Reading a minibinder's interface with a TonB family protein

The surface this minibinder covers on its target, a TonB family protein from Pseudomonadota, includes an exposed strand edge, short helical stretches and neighbouring loops, mixing hydrophobic side chains with several arginines. The binder's third strand pairs with that edge, while its first two strands face the helical region.

Target sequence: MLSIGLALVAVGQDPQVLNGVIVRPQWVATPTAEQMMPESIRRPEGTDHLPYGEVQLRCVVQAEGRLDECRIVTLSTAYPELGEAALDAARYFRHAPRLENGPPAAGLGVLLKLRWASPAD

Starting binder sequence: MVSLSIYIAAAITFELGGERHYFFATIPGDNDDDAERELRRIHRFLRRLLRRSGAARISLTYAIVDLDSRR

The predicted pose of the binder on its target:
Amino acid sequence: MLSIGLALVAVGQDPQVLNGVIVRPQWVATPTAEQMMPESIRRPEGTDHLPYGEVQLRCVVQAEGRLDECRIVTLSTAYPELGEAALDAARYFRHAPRLENGPPAAGLGVLLKLRWASPAD
Amino acid sequence: MVSLSIYIAAAITFELGGERHYFFATIPGDNDDDAERELRRIHRFLRRLLRRSGAARISLTYAIVDLDSRR
């Protein structure tokens, strides 16, 4: 009756979760371009230089798929405003409430990798 | 159809008539290089059009959003 100690580790298959993090997130909503580009990024105060760099966040999926408990894992930039922009943008992501194989997504982590670039190229 | 692994969120900023304006675009893609190439093509076209309309201080900033948590 009760399958006690059954591990759902699928040998020889791609895991859906690795170290508590969803490997291939299923996004039902993502930020718009405007939500990714607040005025602090597209019109920085006191300078003509547009921010650039990379931010990685780790967030926890909540019920209904919203993200919360986001923390910056990597802030590869001289522009701290990118960290704030990333944290603000995270609230516009929404994950499907369940993984492809059926278990709830709530309580699992996701990694967000966001990289800003500017026209000085 | 291959599922998308990234998208680019872009803002083009310009001044026209003493006012600041923004054009936003979202460009889906499978990888950074293809999406950035498409964005550069759009940017060149819009920059040319905006300059003919009298716009100044035309700039581009963009973000690459990775939709895949691994490789």

All structures and changes in binding described here are computed, and none is measured. Each round makes substitutions in the reference, the best binder so far, and is compared with it. Residues belong to the binder unless marked as the target's.

Problem 1. Do Ser59 to Lys, Tyr62 to Asn and Ile64 to Leu leave predicted affinity intact?

Solution. No, predicted affinity drops sharply. Positions 62 and 64, in the third strand, keep their backbone hydrogen bonds to target Ala117 and Arg115, but Asn62 lacks the ring that rested against Ala117. Lys59 reaches target Asp48, while Asp32 loses its salt bridge to target Arg115. Strand pairing alone appears insufficient.

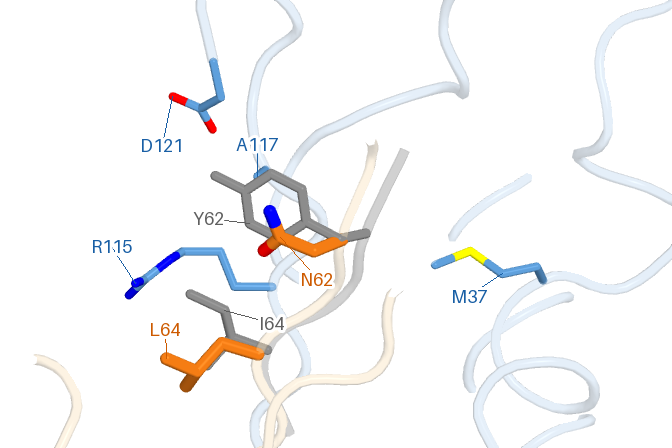
Tyr62 to Asn and Ile64 to Leu near target Arg115 and Ala117, with old side chains gray, new ones orange and target residues blue. Each close-up shows one of several predicted models, with close polar atoms joined by dashes; some don't hold up in repeat predictions, and the text doesn't count them.

Problem 2. Are Ala9 to Lys and Ile64 to Ala deleterious to modelled binding?

Solution. Yes, they are predicted to be deleterious. Lys9, in the first strand, keeps alanine's contacts with target Ala33 and Met36 and adds hydrogen bonds to target Thr30 and Pro31. However, Tyr7 loses its own bond to that proline's backbone, so lysine may merely displace an existing partner. Ala64 stays paired with target Arg115 and also nestles against it.

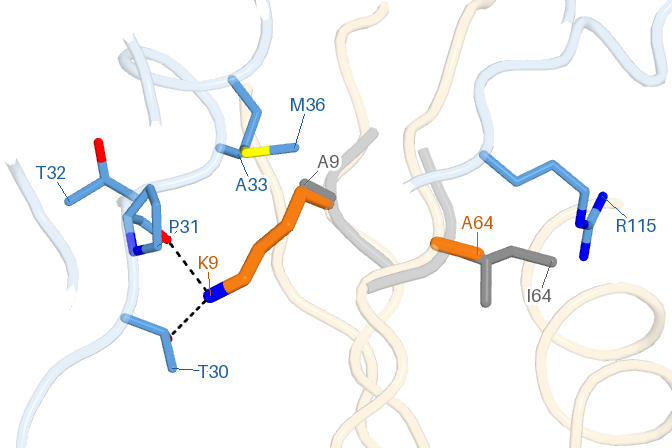
Ala9 to Lys and Ile64 to Ala, with target Thr30, Pro31, Ala33, Met36 and Arg115.

Problem 3. Do Ala9 to Glu, Thr13 to Glu and Phe24 to Trp cost us any predicted binding?

Solution. Yes, much predicted binding is lost, and the binder cannot be placed reliably. Ala9 had faced target Ala33 and Met36, Thr13 had grazed target Arg42, and Phe24, in the second strand, had met target Ala33, Glu34 and Arg42. A charge against hydrophobic residues or an oversized ring could be responsible.

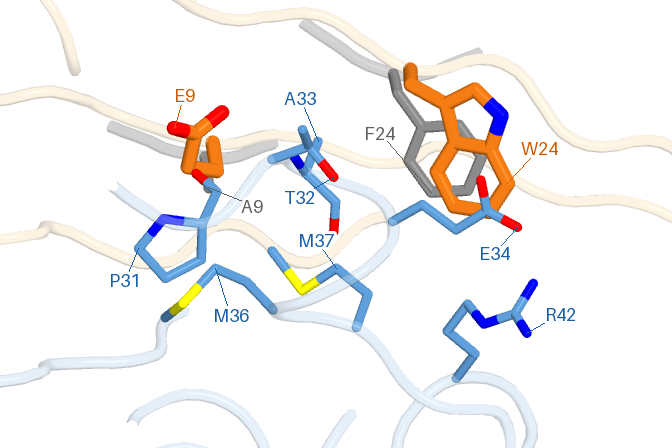
Ala9 to Glu and Phe24 to Trp, with target Ala33, Glu34, Met36 and Arg42.

Problem 4. Do Leu60 to Phe, Asp66 to Arg and Asp68 to Ile make the modelled association less stable?

Solution. Yes, it is expected to be far less stable. Arg66 keeps the backbone bond to target Lys113 but brings a positive charge beside it, a plausible penalty. In the flanking loops, Phe60 meets target Pro119 as leucine did, and position 68 remains peripheral.

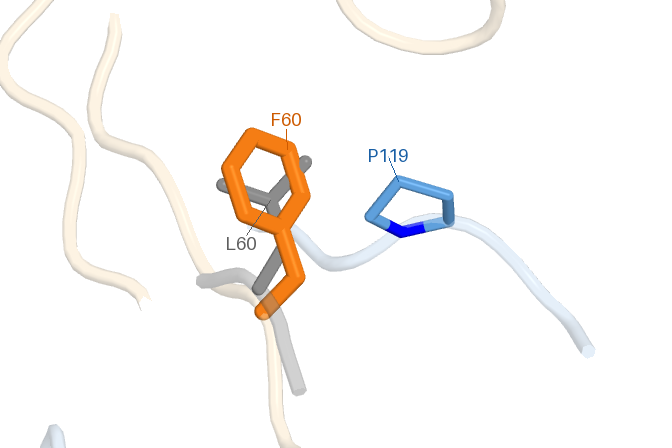
Leu60 to Phe beside target Pro119.

Problem 5. Say what Ala9 to Gly and Asp68 to Asn do to the predicted interaction.

Solution. They loosen it greatly in the model. Without its methyl group, position 9 loses target Met36 and only brushes target Ala33. Glycine may also make the strand less stable. Asn68, like the aspartate before it, makes little contact.

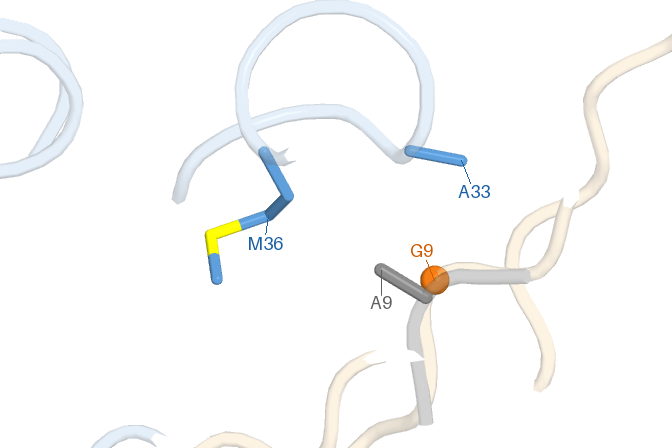
Ala9 to Gly, with target Ala33 and Met36.

Problem 6. Is predicted affinity intact after Phe24 to Glu and Val65 to Ile?

Solution. No, it is computed to fall steeply. Ile65 meets the same hydrophobic cluster as valine, target Met36, Phe93 and Leu114. Glu24 keeps none of the ring's contacts, making it the likelier culprit, particularly with acidic target Glu34 nearby.

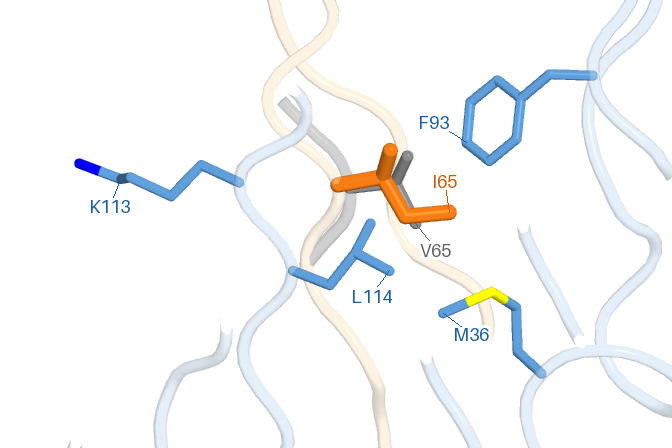
Val65 to Ile among target Met36, Phe93 and Leu114.

Problem 7. Are Ala9 to Leu, Asp66 to Asn and Ser69 to Ala predicted to harm binding?

Solution. Yes, the predicted harm is large. Ser69, in the binder's tail, had hydrogen-bonded to the backbone of target Ile22, Val23 and Leu111. Ala69 gives up those bonds and lies along target Leu111 to Lys113, perhaps for want of a hydroxyl anchor. Asn66 keeps its pairing but removes a negative charge near target Lys113, and Leu9 adds a contact with target Thr32.

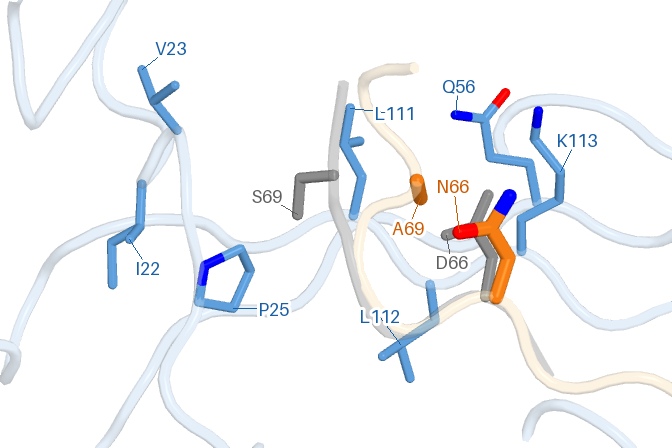
Ser69 to Ala and Asp66 to Asn, with target Ile22, Val23, Leu111 and Lys113.

Problem 8. Do Ala9 to Leu, Tyr22 to Leu and Tyr62 to Lys carry a cost in modelled binding?

Solution. Yes, the modelled cost is heavy, and no dependable arrangement of the complex emerges. The rings that lay against target Arg42 and Ala117, at positions 22 and 62 respectively, are both gone, and position 9 is bulkier. Any of these could matter.

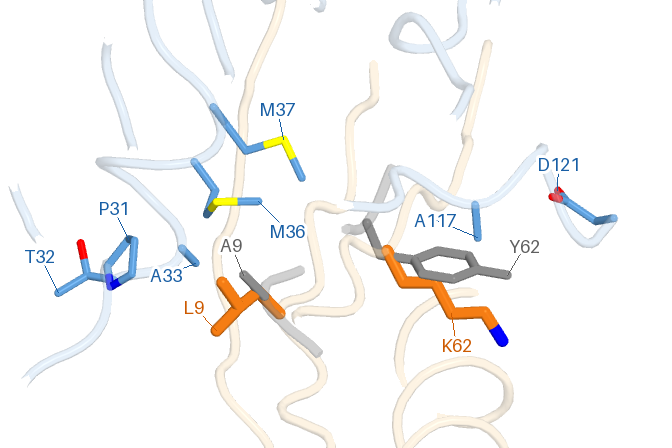
Tyr62 to Lys and Ala9 to Leu, with target Ala33, Met36 and Ala117.

Problem 9. Do Thr13 to Pro and Ile64 to Val destabilize the predicted association?

Solution. No, the association is predicted to become more stable, and this design becomes the reference. Val64 keeps the backbone bond and now sits against target Arg115, and its branched side chain suits a strand. Ala64 made that contact too in a losing design, so the contact alone is no guarantee. Pro13 only grazes target Arg42, as threonine did, and any contribution may come through the binder's own shape.

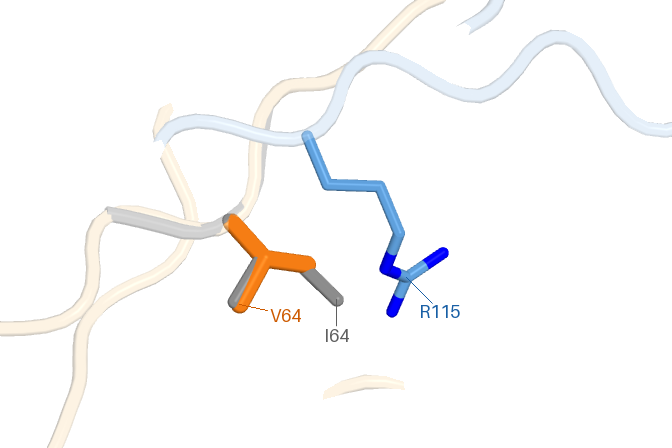
Ile64 to Val beside target Arg115.

Problem 10. Say how Arg20 to Lys, Arg40 to Ser and Leu67 to Pro affect the modelled interaction.

Solution. They are predicted to loosen it markedly. Lys20 shifts from target Arg43 to Pro44, and Ser40, in the helix, loses a faint contact with target Asp121. Pro67 still touches target Trp27 and forms a backbone hydrogen bond to it. These contacts do not explain the loss.

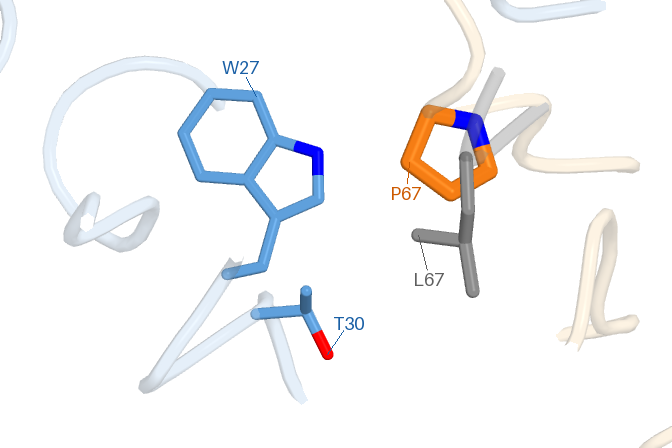
Leu67 to Pro, with target Trp27 and Thr30.

Problem 11. Do Tyr22 to Arg, Phe24 to Asp and Glu36 to Tyr preserve predicted affinity?

Solution. No, predicted affinity drops a long way. Arg22 gains hydrogen bonds to the backbone of target Ala33 and Met37 but puts a positive charge beside target Arg42, while Asp24 puts a negative one beside target Glu34. Replacing two rings with like charges probably hurts. Tyr36 also forfeits the helix's glutamate salt bridge to target Arg115.

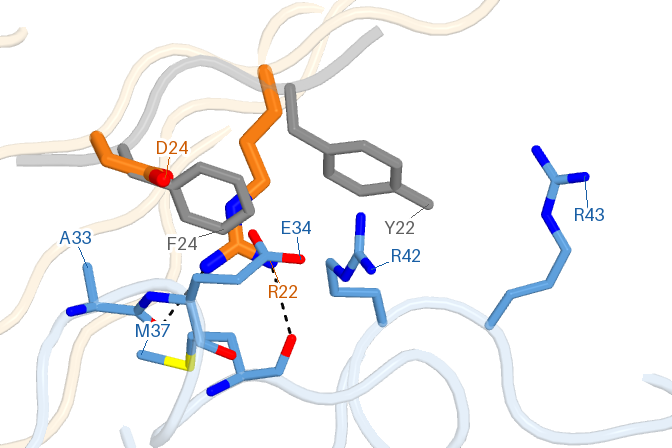
Tyr22 to Arg and Phe24 to Asp, with target Ala33, Glu34, Met37 and Arg42.

Problem 12. Are Tyr22 to Phe and Thr61 to Ala deleterious to computed binding?

Solution. No, they are predicted to be neutral, and the reference stays. Phe22 still lies against target Arg42, suggesting that the ring matters more than the hydroxyl. Ala61, in the third strand, loses threonine's contact with that arginine but keeps target Leu50.

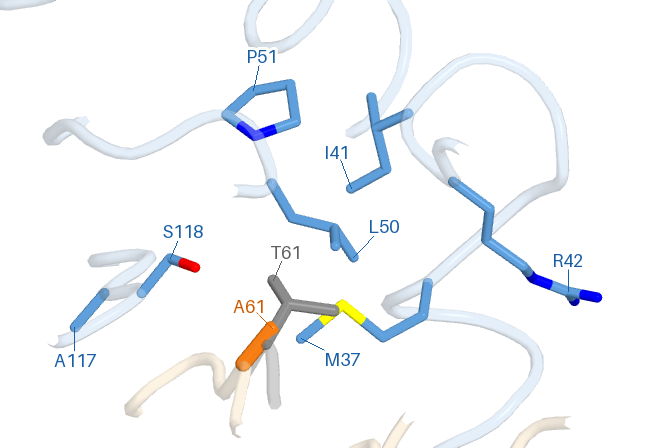
Thr61 to Ala, with target Arg42 and Leu50.

Problem 13. Do Leu60 to Asp and Arg70 to Ile cost us anything in predicted binding?

Solution. Yes, the predicted loss is large, and the binder's position becomes uncertain. Leu60 had covered target Pro119, a nonpolar ring that probably suits aspartate poorly. Arg70 had touched target Val23 while lying near target Arg24, and removing that like charge does not rescue the design.

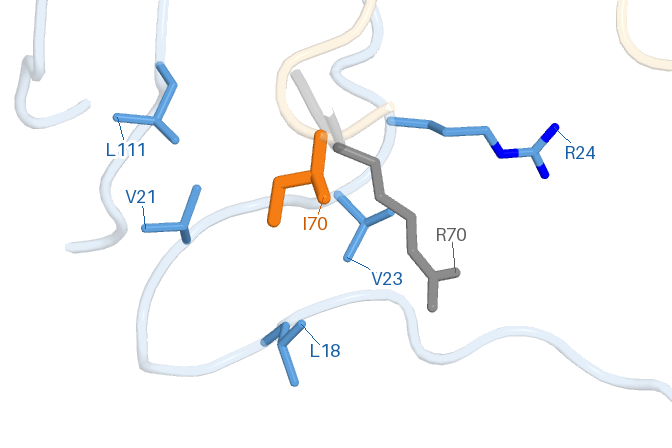
Arg70 to Ile, with target Val23 and Arg24.

Problem 14. Do Thr26 to Leu, Arg57 to Gln and Leu60 to Val make the computed association less stable?

Solution. Yes, it is predicted to be much less stable. Gln57 cannot maintain the loop's salt bridge to target Asp48, the clearest visible loss. Val60 still reaches target Pro119, and position 26, in the second strand, stays marginal.

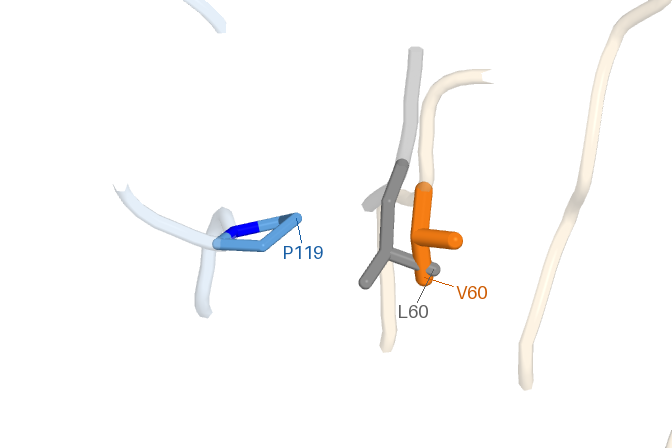
Leu60 to Val beside target Pro119.

Problem 15. Say what Tyr22 to Trp, Ala25 to Phe and Glu36 to Met do to the predicted interaction.

Solution. Nothing notable; the modelled interaction holds, and the reference stays. Trp22 keeps a ring against target Arg42 and also reaches target Leu50, while position 25 still only skims target Ala33. Met36 in the binder loses the salt bridge to target Arg115, so that bridge is either dispensable or offset here.

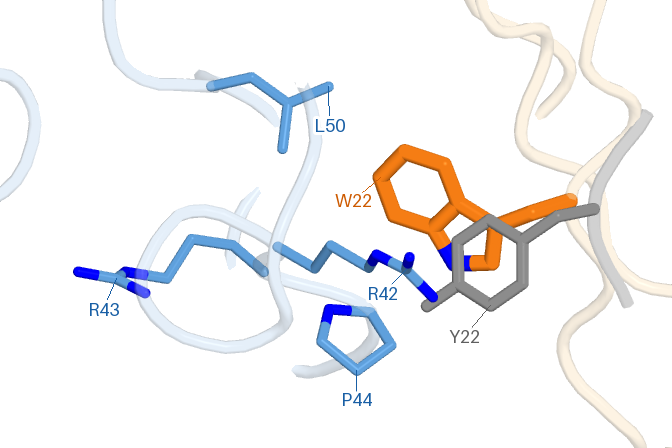
Tyr22 to Trp, with target Arg42 and Leu50.

Problem 16. Do Met1 to Val, Val2 to Ile and Phe24 to Tyr leave predicted affinity intact?

Solution. No, predicted affinity actually increases, and this design becomes the reference. The first two residues previously had no lasting contact. Now Val1 touches target Gln26, and Ile2 forms a backbone hydrogen bond with target Trp27 and lies along Trp27 to Thr30. Tyr24 keeps target Ala33 and Glu34 but leaves Arg42. The newly engaged terminus is a plausible source of the gain, though no substitution is tested alone.

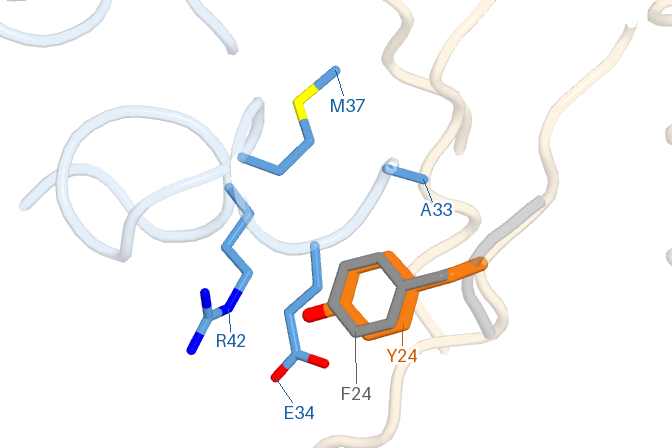
Phe24 to Tyr, with target Ala33, Glu34 and Arg42.

The best design overall carries Thr13 to Pro and Ile64 to Val from round 9, plus Met1 to Val, Val2 to Ile and Phe24 to Tyr from round 16. It is predicted to bind better than the start, with a confidently modelled interface.

Final binder sequence: VISLSIYIAAAIPFELGGERHYFYATIPGDNDDDAERELRRIHRFLRRLLRRSGAARISLTYAVVDLDSRR

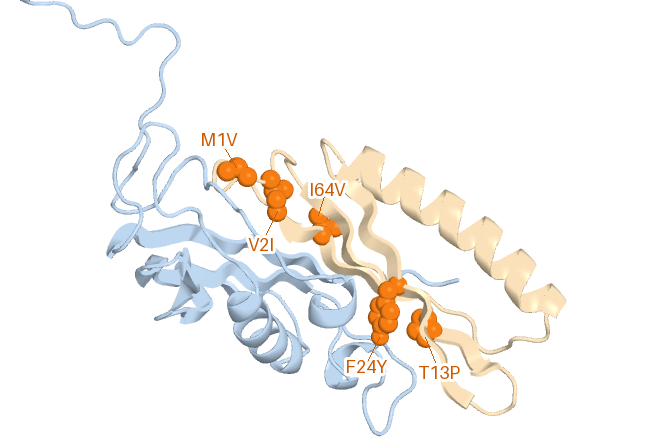
The whole final complex, with the target pale blue, the binder pale orange and side chains that differ from the start as orange spheres.

What does this target want? Since substitutions always come in groups, each preference is an inference. The predictions favor a third strand paired with target Lys113, Arg115 and Ala117, carrying Asp66, Val64 and Tyr62, with Val65 in the hydrophobic cluster. They favor alanine at 9 against target Ala33 and Met36, an aromatic ring at 22 against target Arg42, and phenylalanine or tyrosine at 24.

Around this core, they favor Leu60 on target Pro119, Arg57 opposite target Asp48, Asp32 opposite target Arg115, a hydrogen-bonding Ser69, and a hydrophobic N-terminus along target Gln26 to Thr30. Pro13 accompanies a predicted gain, while Thr61 and Glu36 appear negotiable. They disfavor enlarging or shrinking Ala9, removing the rings at 22, 24 or 62, and placing like charges beside target Glu34, Arg42 or Lys113.